# Design review: a minibinder for a Rhodopseudomonas MarR family regulator

The target is a MarR family transcriptional regulator from Rhodopseudomonas.

Target sequence: MRKVGNMLGAVSIVLADEIWAAVNDTLETSGETAAALIMLGAHPGIPIKELGRALALSHSGAVRLVDRLEKEGVVRRKEGRDARTVLLHLTPAGTKLRRSVLKERARVLERALAVLSAEEVRVLGAYLDRMLRGLLTERRLGYRFCRMCEEECCVPHDCPVDAKWKELSE

Starting minibinder sequence: NELEEDKEEAEALHEEALAIIERIQEEGELSDEIEEAVDELLAVVRAGKGAVENEEIAEFYQDIIDRIRLAVYRVRRQ

This is the structural model for those sequences.
Amino acid sequence: MRKVGNMLGAVSIVLADEIWAAVNDTLETSGETAAALIMLGAHPGIPIKELGRALALSHSGAVRLVDRLEKEGVVRRKEGRDARTVLLHLTPAGTKLRRSVLKERARVLERALAVLSAEEVRVLGAYLDRMLRGLLTERRLGYRFCRMCEEECCVPHDCPVDAKWKELSE
Amino acid sequence: NELEEDKEEAEALHEEALAIIERIQEEGELSDEIEEAVDELLAVVRAGKGAVENEEIAEFYQDIIDRIRLAVYRVRRQ
Repeated sequence: MRKVGNMLGAVSIVLADEIWAAVNDTLETSGETAAALIMLGAHPGIPIKELGRALALSHSGAVRLVDRLEKEGVVRRKEGRDARTVLLHLTPAGTKLRRSVLKERARVLERALAVLSAEEVRVLGAYLDRMLRGLLTERRLGYRFCRMCEEECCVPHDCPVDAKWKELSE
Repeated sequence: NELEEDKEEAEALHEEALAIIERIQEEGELSDEIEEAVDELLAVVRAGKGAVENEEIAEFYQDIIDRIRLAVYRVRRQ
């Protein structure tokens, strides 16, 4: 148990460090930009408040990030049905940039999994599924778990975070 | 040129995809009308993907497909 825990911790830290390095090199920037792009593609129309929560930013920090992305032509604001609601969408340029970020992230993860057989990857997936369901204890944390995920390939296929999220009360 | 025309077409379909996703989200269910519109749009996007030689543009089309399917999945699971 203790040795396995140490290995899980080491893999988690190494993979997180390598993913952030890869996406930051692609974006030539740092911080929450990669997660924002990924989330905006997966959650079209997400309000600025919800994006800020997912990124652990203050409201003003989220507004400044969105302002910068809009100036760069990768995000646009759109008025919702409630005139006080501002919806966020990726532009075509933003979608292209998001795809690049996800590709670099995928390369890191594919290298880590390459030492395993297809059957071992499937078995590992079952363990990760159970661990993610156990780690998500509050509905509001769901965006935090998925902020760097390609939800398009996971959520339609019984994503453990999405499934647990639906079980939890608001 | 052909590359520029392919980019313009893909960007137009990106706008249509956002519009249909917004309709799905606003209605909160897939009416027969929306489901037919989704099927028709996906057919056009898949055809566009198959017709382009540029790999980057083909991947952009695949992103549109994946995001529409995600929106459909979410509304069906509500």

All structures and outcomes here come from computational predictions of the interface, not from measurements.

## 1. D66Y and L70I

Both mutations fall in helix 3 of the starting design, which serves as the running best. The binder's D66 rests against target E152, close to the like charge of E150, while L70 nestles among target A42, E151, E152, V155 and P156.

The pair is predicted to be strongly deleterious and is not kept. The model cannot place this variant on the target with confidence, so there are no new contacts to interpret. Tyrosine may be too bulky at 66, or the β-branched isoleucine may fit poorly at 70, but the two effects cannot be separated.

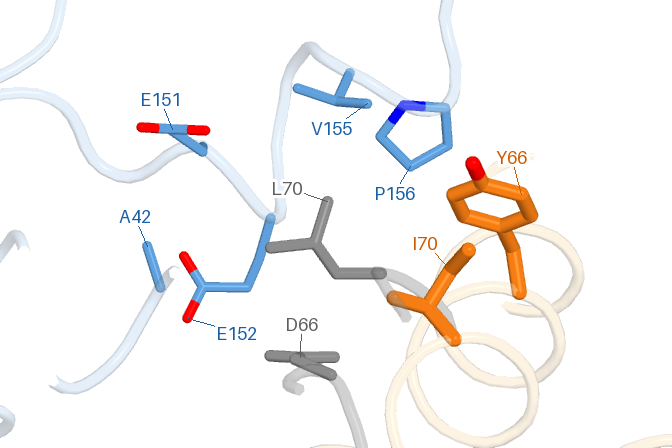
L70I and D66Y are shown near target A42, E151, E152, V155 and P156, with old side chains in gray, new ones in orange and target residues in blue. Dashes in these pictures mark polar contacts in a single prediction; the text counts only contacts that most of the models share.

## 2. E22D

In helix 1, the binder's E22 forms a salt bridge with K78 on a target strand. The mutation preserves the charge and shortens the side chain by a methylene group.

The change is predicted to be beneficial, and E22D enters the running best. D22 keeps the salt bridge and adds a hydrogen bond to target H89. The shorter side chain probably holds its carboxylate where it can serve both partners.

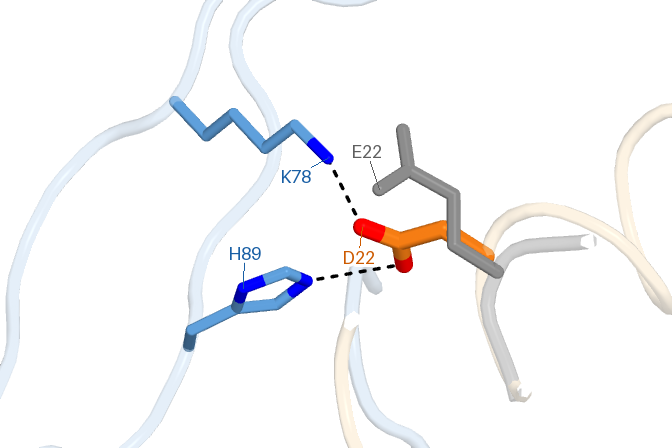
E22D is shown with target K78 and H89.

## 3. E15R and F60Y

This variant reverses the charge of binder E15, which pairs with target R76 from helix 1. It also adds a hydroxyl to F60, whose ring lies against target P92 and T95 from helix 3.

Together the mutations are predicted to be highly deleterious, and the running best stands. No reliable bound arrangement emerges. An arginine at 15 could repel R76, and a hydroxyl at 60 could crowd a close nonpolar contact. Either or both may be responsible.

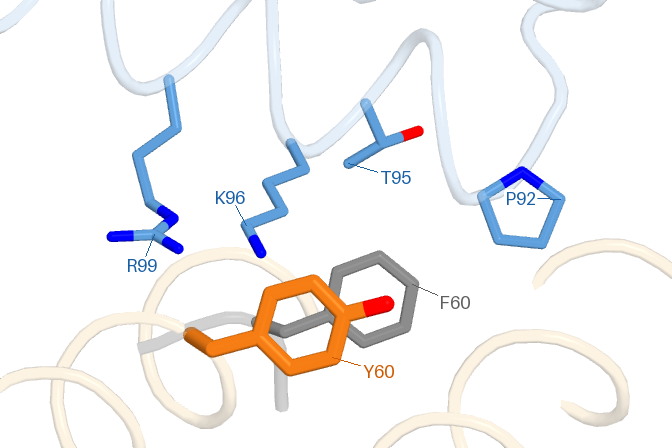
F60Y is shown with target P92, T95, K96 and R99.

## 4. L18H

The binder's L18, in helix 1, leans on the target's H89. Histidine replaces its aliphatic side chain with a polar ring.

The predicted effect is neutral, so leucine stays. H18 contacts H89 just as leucine does, while elsewhere binder R67 stops packing against target E152. Position 18 appears to accept either kind of side chain.

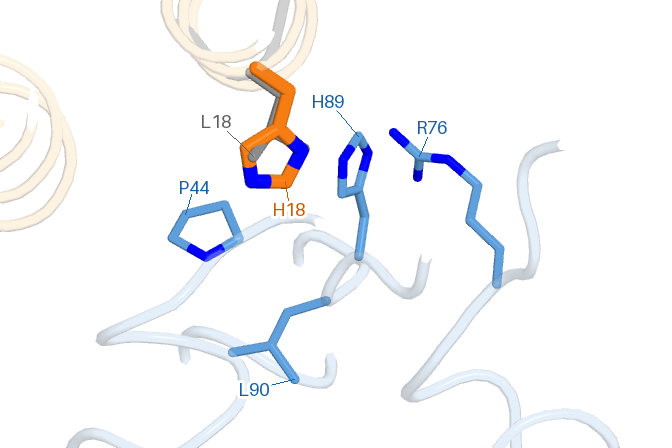
L18H is shown with target P44, R76, H89 and L90.

## 5. F60H

Here the binder's F60, which covers target P92 and T95, becomes a smaller and more polar histidine.

This mutation is predicted to be severely deleterious and is dropped. H60 leaves P92 and T95 to touch and hydrogen-bond with target R99. Helix 1 shifts its contacts too: binder E11 loses P92 and H14 loses T91 and P92, although E15 picks up P92. The phenyl ring probably helps seat both helices around this proline, a role that the new hydrogen bond does not replace.

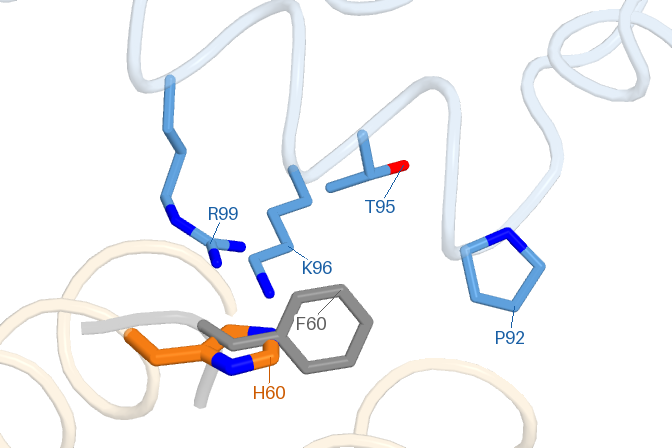
F60H is shown with target P92, T95, K96 and R99.

## 6. D66Y and Y73F

In the running best, binder D66 touches target E152, and Y73 lies over V155 and P156 in a target loop. The variant puts a large ring at 66 and removes the hydroxyl at 73.

The combination is predicted to be strongly deleterious, and neither mutation is carried forward. Y66 and F73 keep the same partners, and binder D63 loses its packing against target R99, which hardly explains so large a drop. Suspicion falls on D66Y because it also features in variant 1, but it has not been tested alone.

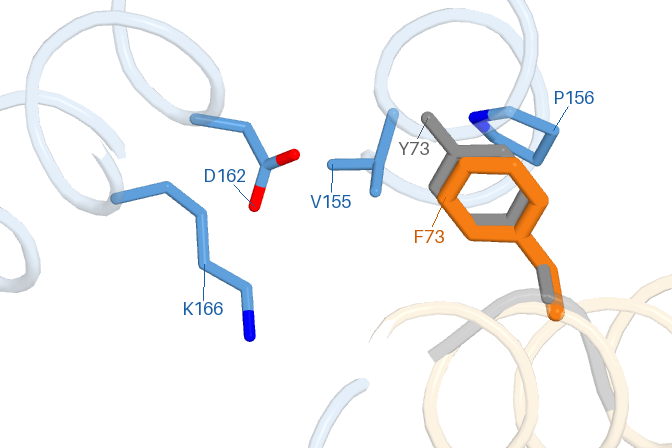
Y73F is shown with target V155, P156, D162 and K166.

## 7. E59P

The binder's E59 sits in helix 3 and forms a salt bridge with target K103. This variant replaces it with proline.

A large deleterious effect is predicted, leaving the running best unchanged. The bound position of the variant is too uncertain to yield contacts. Proline removes the charge and also lacks the backbone NH needed for helical hydrogen bonding, so it may distort the helix that carries much of the interface. The result therefore says little about the value of the salt bridge alone.

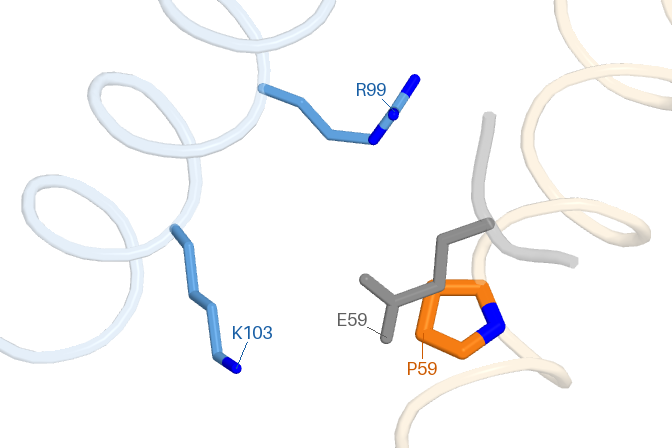
E59P is shown with target R99 and K103.

## 8. Q25N and Y73H

Binder Q25, in helix 1, hydrogen-bonds to the backbone of target P44, and Y73 rests on target V155 and P156. Both mutations shorten the side chain while preserving its ability to form hydrogen bonds.

The variant is predicted to be neutral and is not adopted. N25 retains the bond to P44, while H73 covers the same loop residues and bonds to the V155 backbone. Elsewhere, binder L18 reaches target P44, E59 reaches R99, and D63 trades its contacts with R98 and R99 for packing on T95. Each replacement seems to do its predecessor's job, though opposing effects could be cancelling.

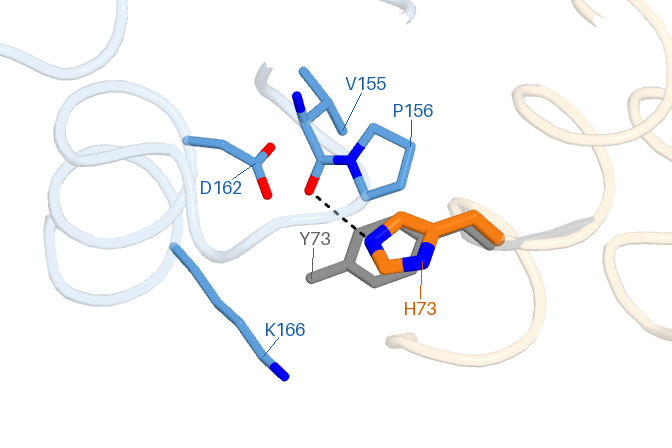
Y73H is shown with target V155, P156, D162 and K166.

## 9. H14M

From helix 1, the binder's H14 fits against target T91, P92 and T95 and hydrogen-bonds to T95. Methionine substitutes a flexible, largely nonpolar chain for the ring.

The swap is predicted to be highly deleterious, so histidine remains. M14 touches only T95, without the hydrogen bond. Binder E11 and F60 both lose target P92 and L18 loses H89, while E15 gains P92 and F60 gains R99. As with F60H, the packing around P92 is disrupted, which suggests that H14 and F60 jointly anchor this patch.

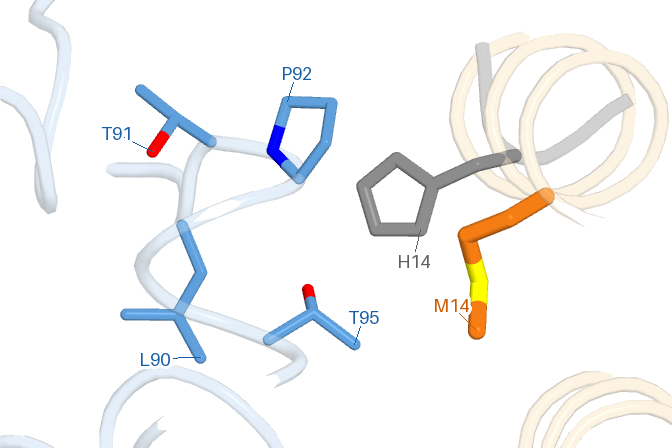
H14M is shown with target L90, T91, P92 and T95.

## 10. R74L

Late in helix 3, binder R74 hydrogen-bonds to the backbone of target A42, both packs against and bonds to H43, and forms a salt bridge with E151. Leucine is shorter and has no polar group.

R74L is predicted to be strongly deleterious and is set aside. L74 only grazes H43 and V155. New contacts elsewhere, including a hydrogen bond from binder Y73 to target D162, do not compensate. Leucine probably lacks both the reach to fill this site and the means to satisfy its polar groups.

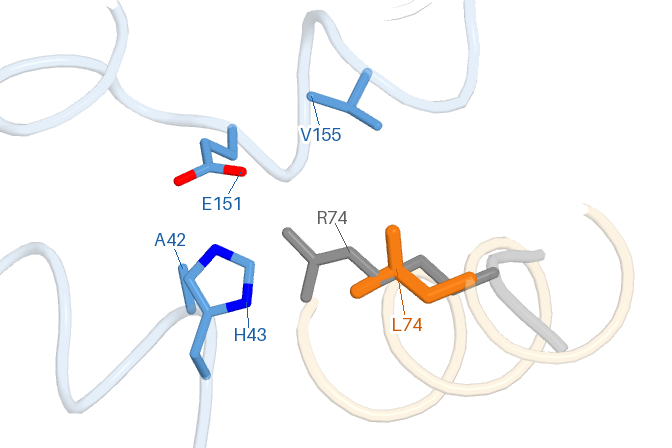
R74L is shown with target A42, H43, E151 and V155.

## 11. R74Y

The same binder arginine, with its links to target A42, H43 and E151, now becomes tyrosine.

This time the mutation is predicted to be beneficial, and the running best now carries E22D and R74Y. The Y74 ring packs against H43 and V155, and the residue hydrogen-bonds to E151. Read alongside R74L, this suggests that the site needs a long side chain with a polar tip, and that positive charge is optional.

Nearby, binder R67 exchanges its hydrogen bond to target T95 for a salt bridge with E152, and D63 moves from R98 to T95. Binder Y73 bonds to D162, but it does so with R74L too, so that bond alone is unlikely to explain the gain.

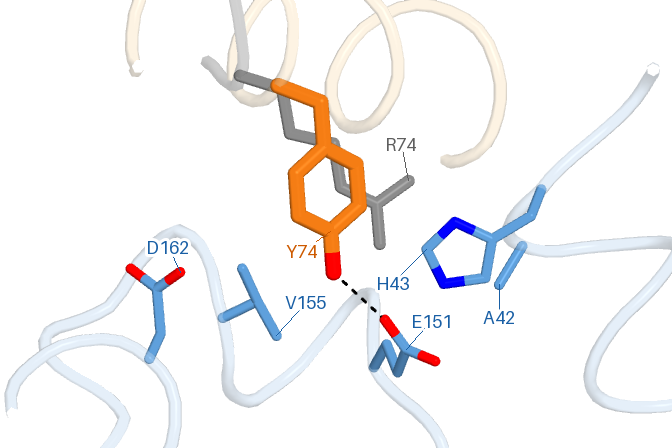
R74Y is shown with target A42, H43, E151, V155 and D162.

## 12. L18H

L18H returns, now in a binder that contains Y74. The leucine it replaces still touches target H89.

Once again the predicted result is neutral, and the running best keeps L18. H18 now contacts target P44 as well as H89, but the extra packing brings no clear advantage, which fits a tolerant position.

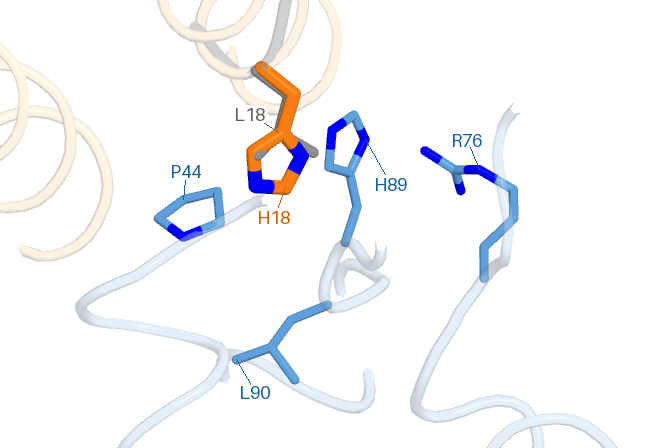
L18H is shown with target P44, R76, H89 and L90.

## 13. L18H and R67M

This variant pairs the replacement of binder L18, next to target H89, with a mutation in helix 3. There, R67 packs against target G41 and P44, bonds to the G41 backbone and forms a salt bridge with E152, but also lies near the positively charged R98.

The pair is predicted to be beneficial, and both mutations join the running best. H18 touches P44 and H89, while M67 keeps only the P44 contact. Binder L70 gains packing against target E151, and D66 comes close to the like charge of E152.

Because L18H alone is neutral in the same background, R67M probably drives the gain, although it may depend on H18. Methionine offers a nonpolar surface to the proline and removes the repulsion with R98, which may outweigh the lost polar bonds.

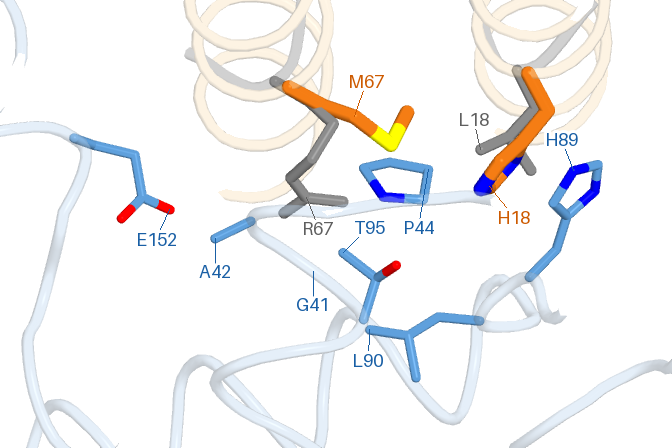
R67M and L18H are shown with target G41, A42, P44, H89, T95 and E152.

## 14. E40D

The binder's E40 lies in helix 2 and has no persistent contact with the target. The mutation shortens it while keeping its charge.

The change is predicted to be neutral and is not retained. D40 also stays clear of the target, so unlike D22 it has no new partner to gain.

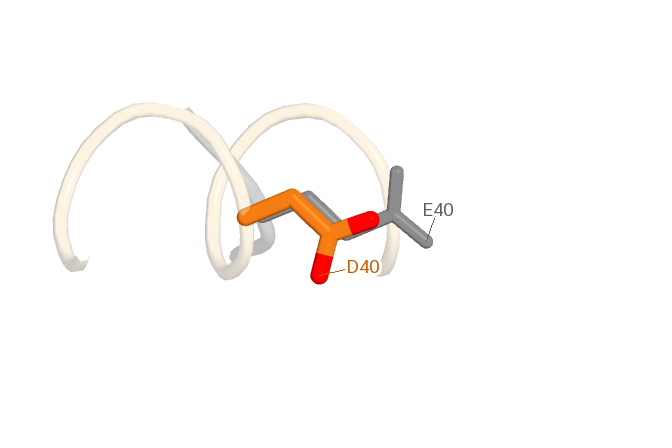
E40D is shown with no target residue near enough to draw.

## 15. E2Q

At the start of helix 1, binder E2 makes no lasting contact with the target. Glutamine removes its charge at much the same size.

With a neutral effect predicted, the running best stays as it is. Q2 likewise finds no partner, and this charge appears to matter little to the interface.

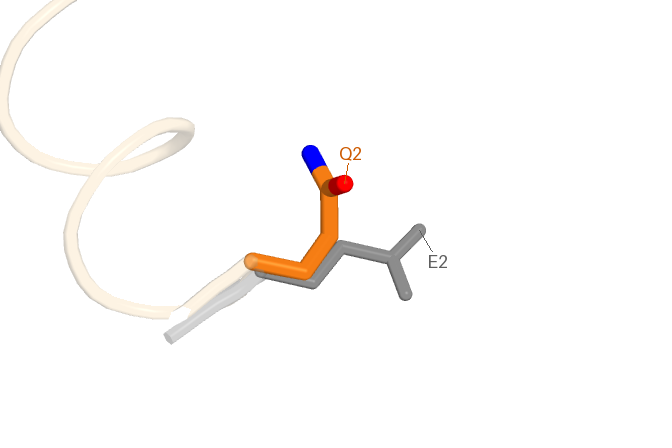
E2Q is shown with no target residue close enough to appear.

## The resulting design and what the target favors

The best design overall is variant 13, which carries L18H, E22D, R67M and R74Y. Its interface is modelled with confidence and is predicted to be far better than that of the starting design.

Final sequence: NELEEDKEEAEALHEEAHAIIDRIQEEGELSDEIEEAVDELLAVVRAGKGAVENEEIAEFYQDIIDMIRLAVYYVRRQ

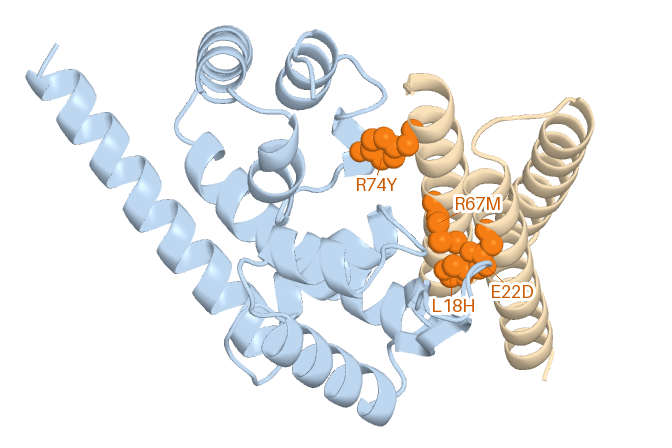
The final complex is shown with the target in pale blue, the binder in pale orange and the side chains that differ from the start as orange spheres.

The predictions favor a binder that engages the target through helices 1 and 3. Around target P92 and T95, they favor a hydrogen-bonding histidine at binder position 14 and a nonpolar phenylalanine at 60. At 74, they favor a long side chain with a polar tip, preferably tyrosine, which packs against target H43 and V155 and bonds to E151. A short acid at 22 suits target K78 and H89, and an uncharged methionine at 67 appears to suit P44. Position 18 accepts leucine or histidine, and the conservative changes at 2 and 40 make little difference.

The modelled interface also rests on binder L70 against target A42, E151, E152 and P156, and on a ring at 73 over V155 and P156. Salt bridges join binder E11, E59, D63 and R77 to target K96, K103, R99 and D162, respectively, though their individual worth is not established.

The predictions argue against methionine at 14, histidine at 60, leucine at 74 and proline at 59. D66Y, L70I, Y73F, E15R and F60Y also call for caution, but each appears only in a strongly deleterious pair, so none can be blamed on its own.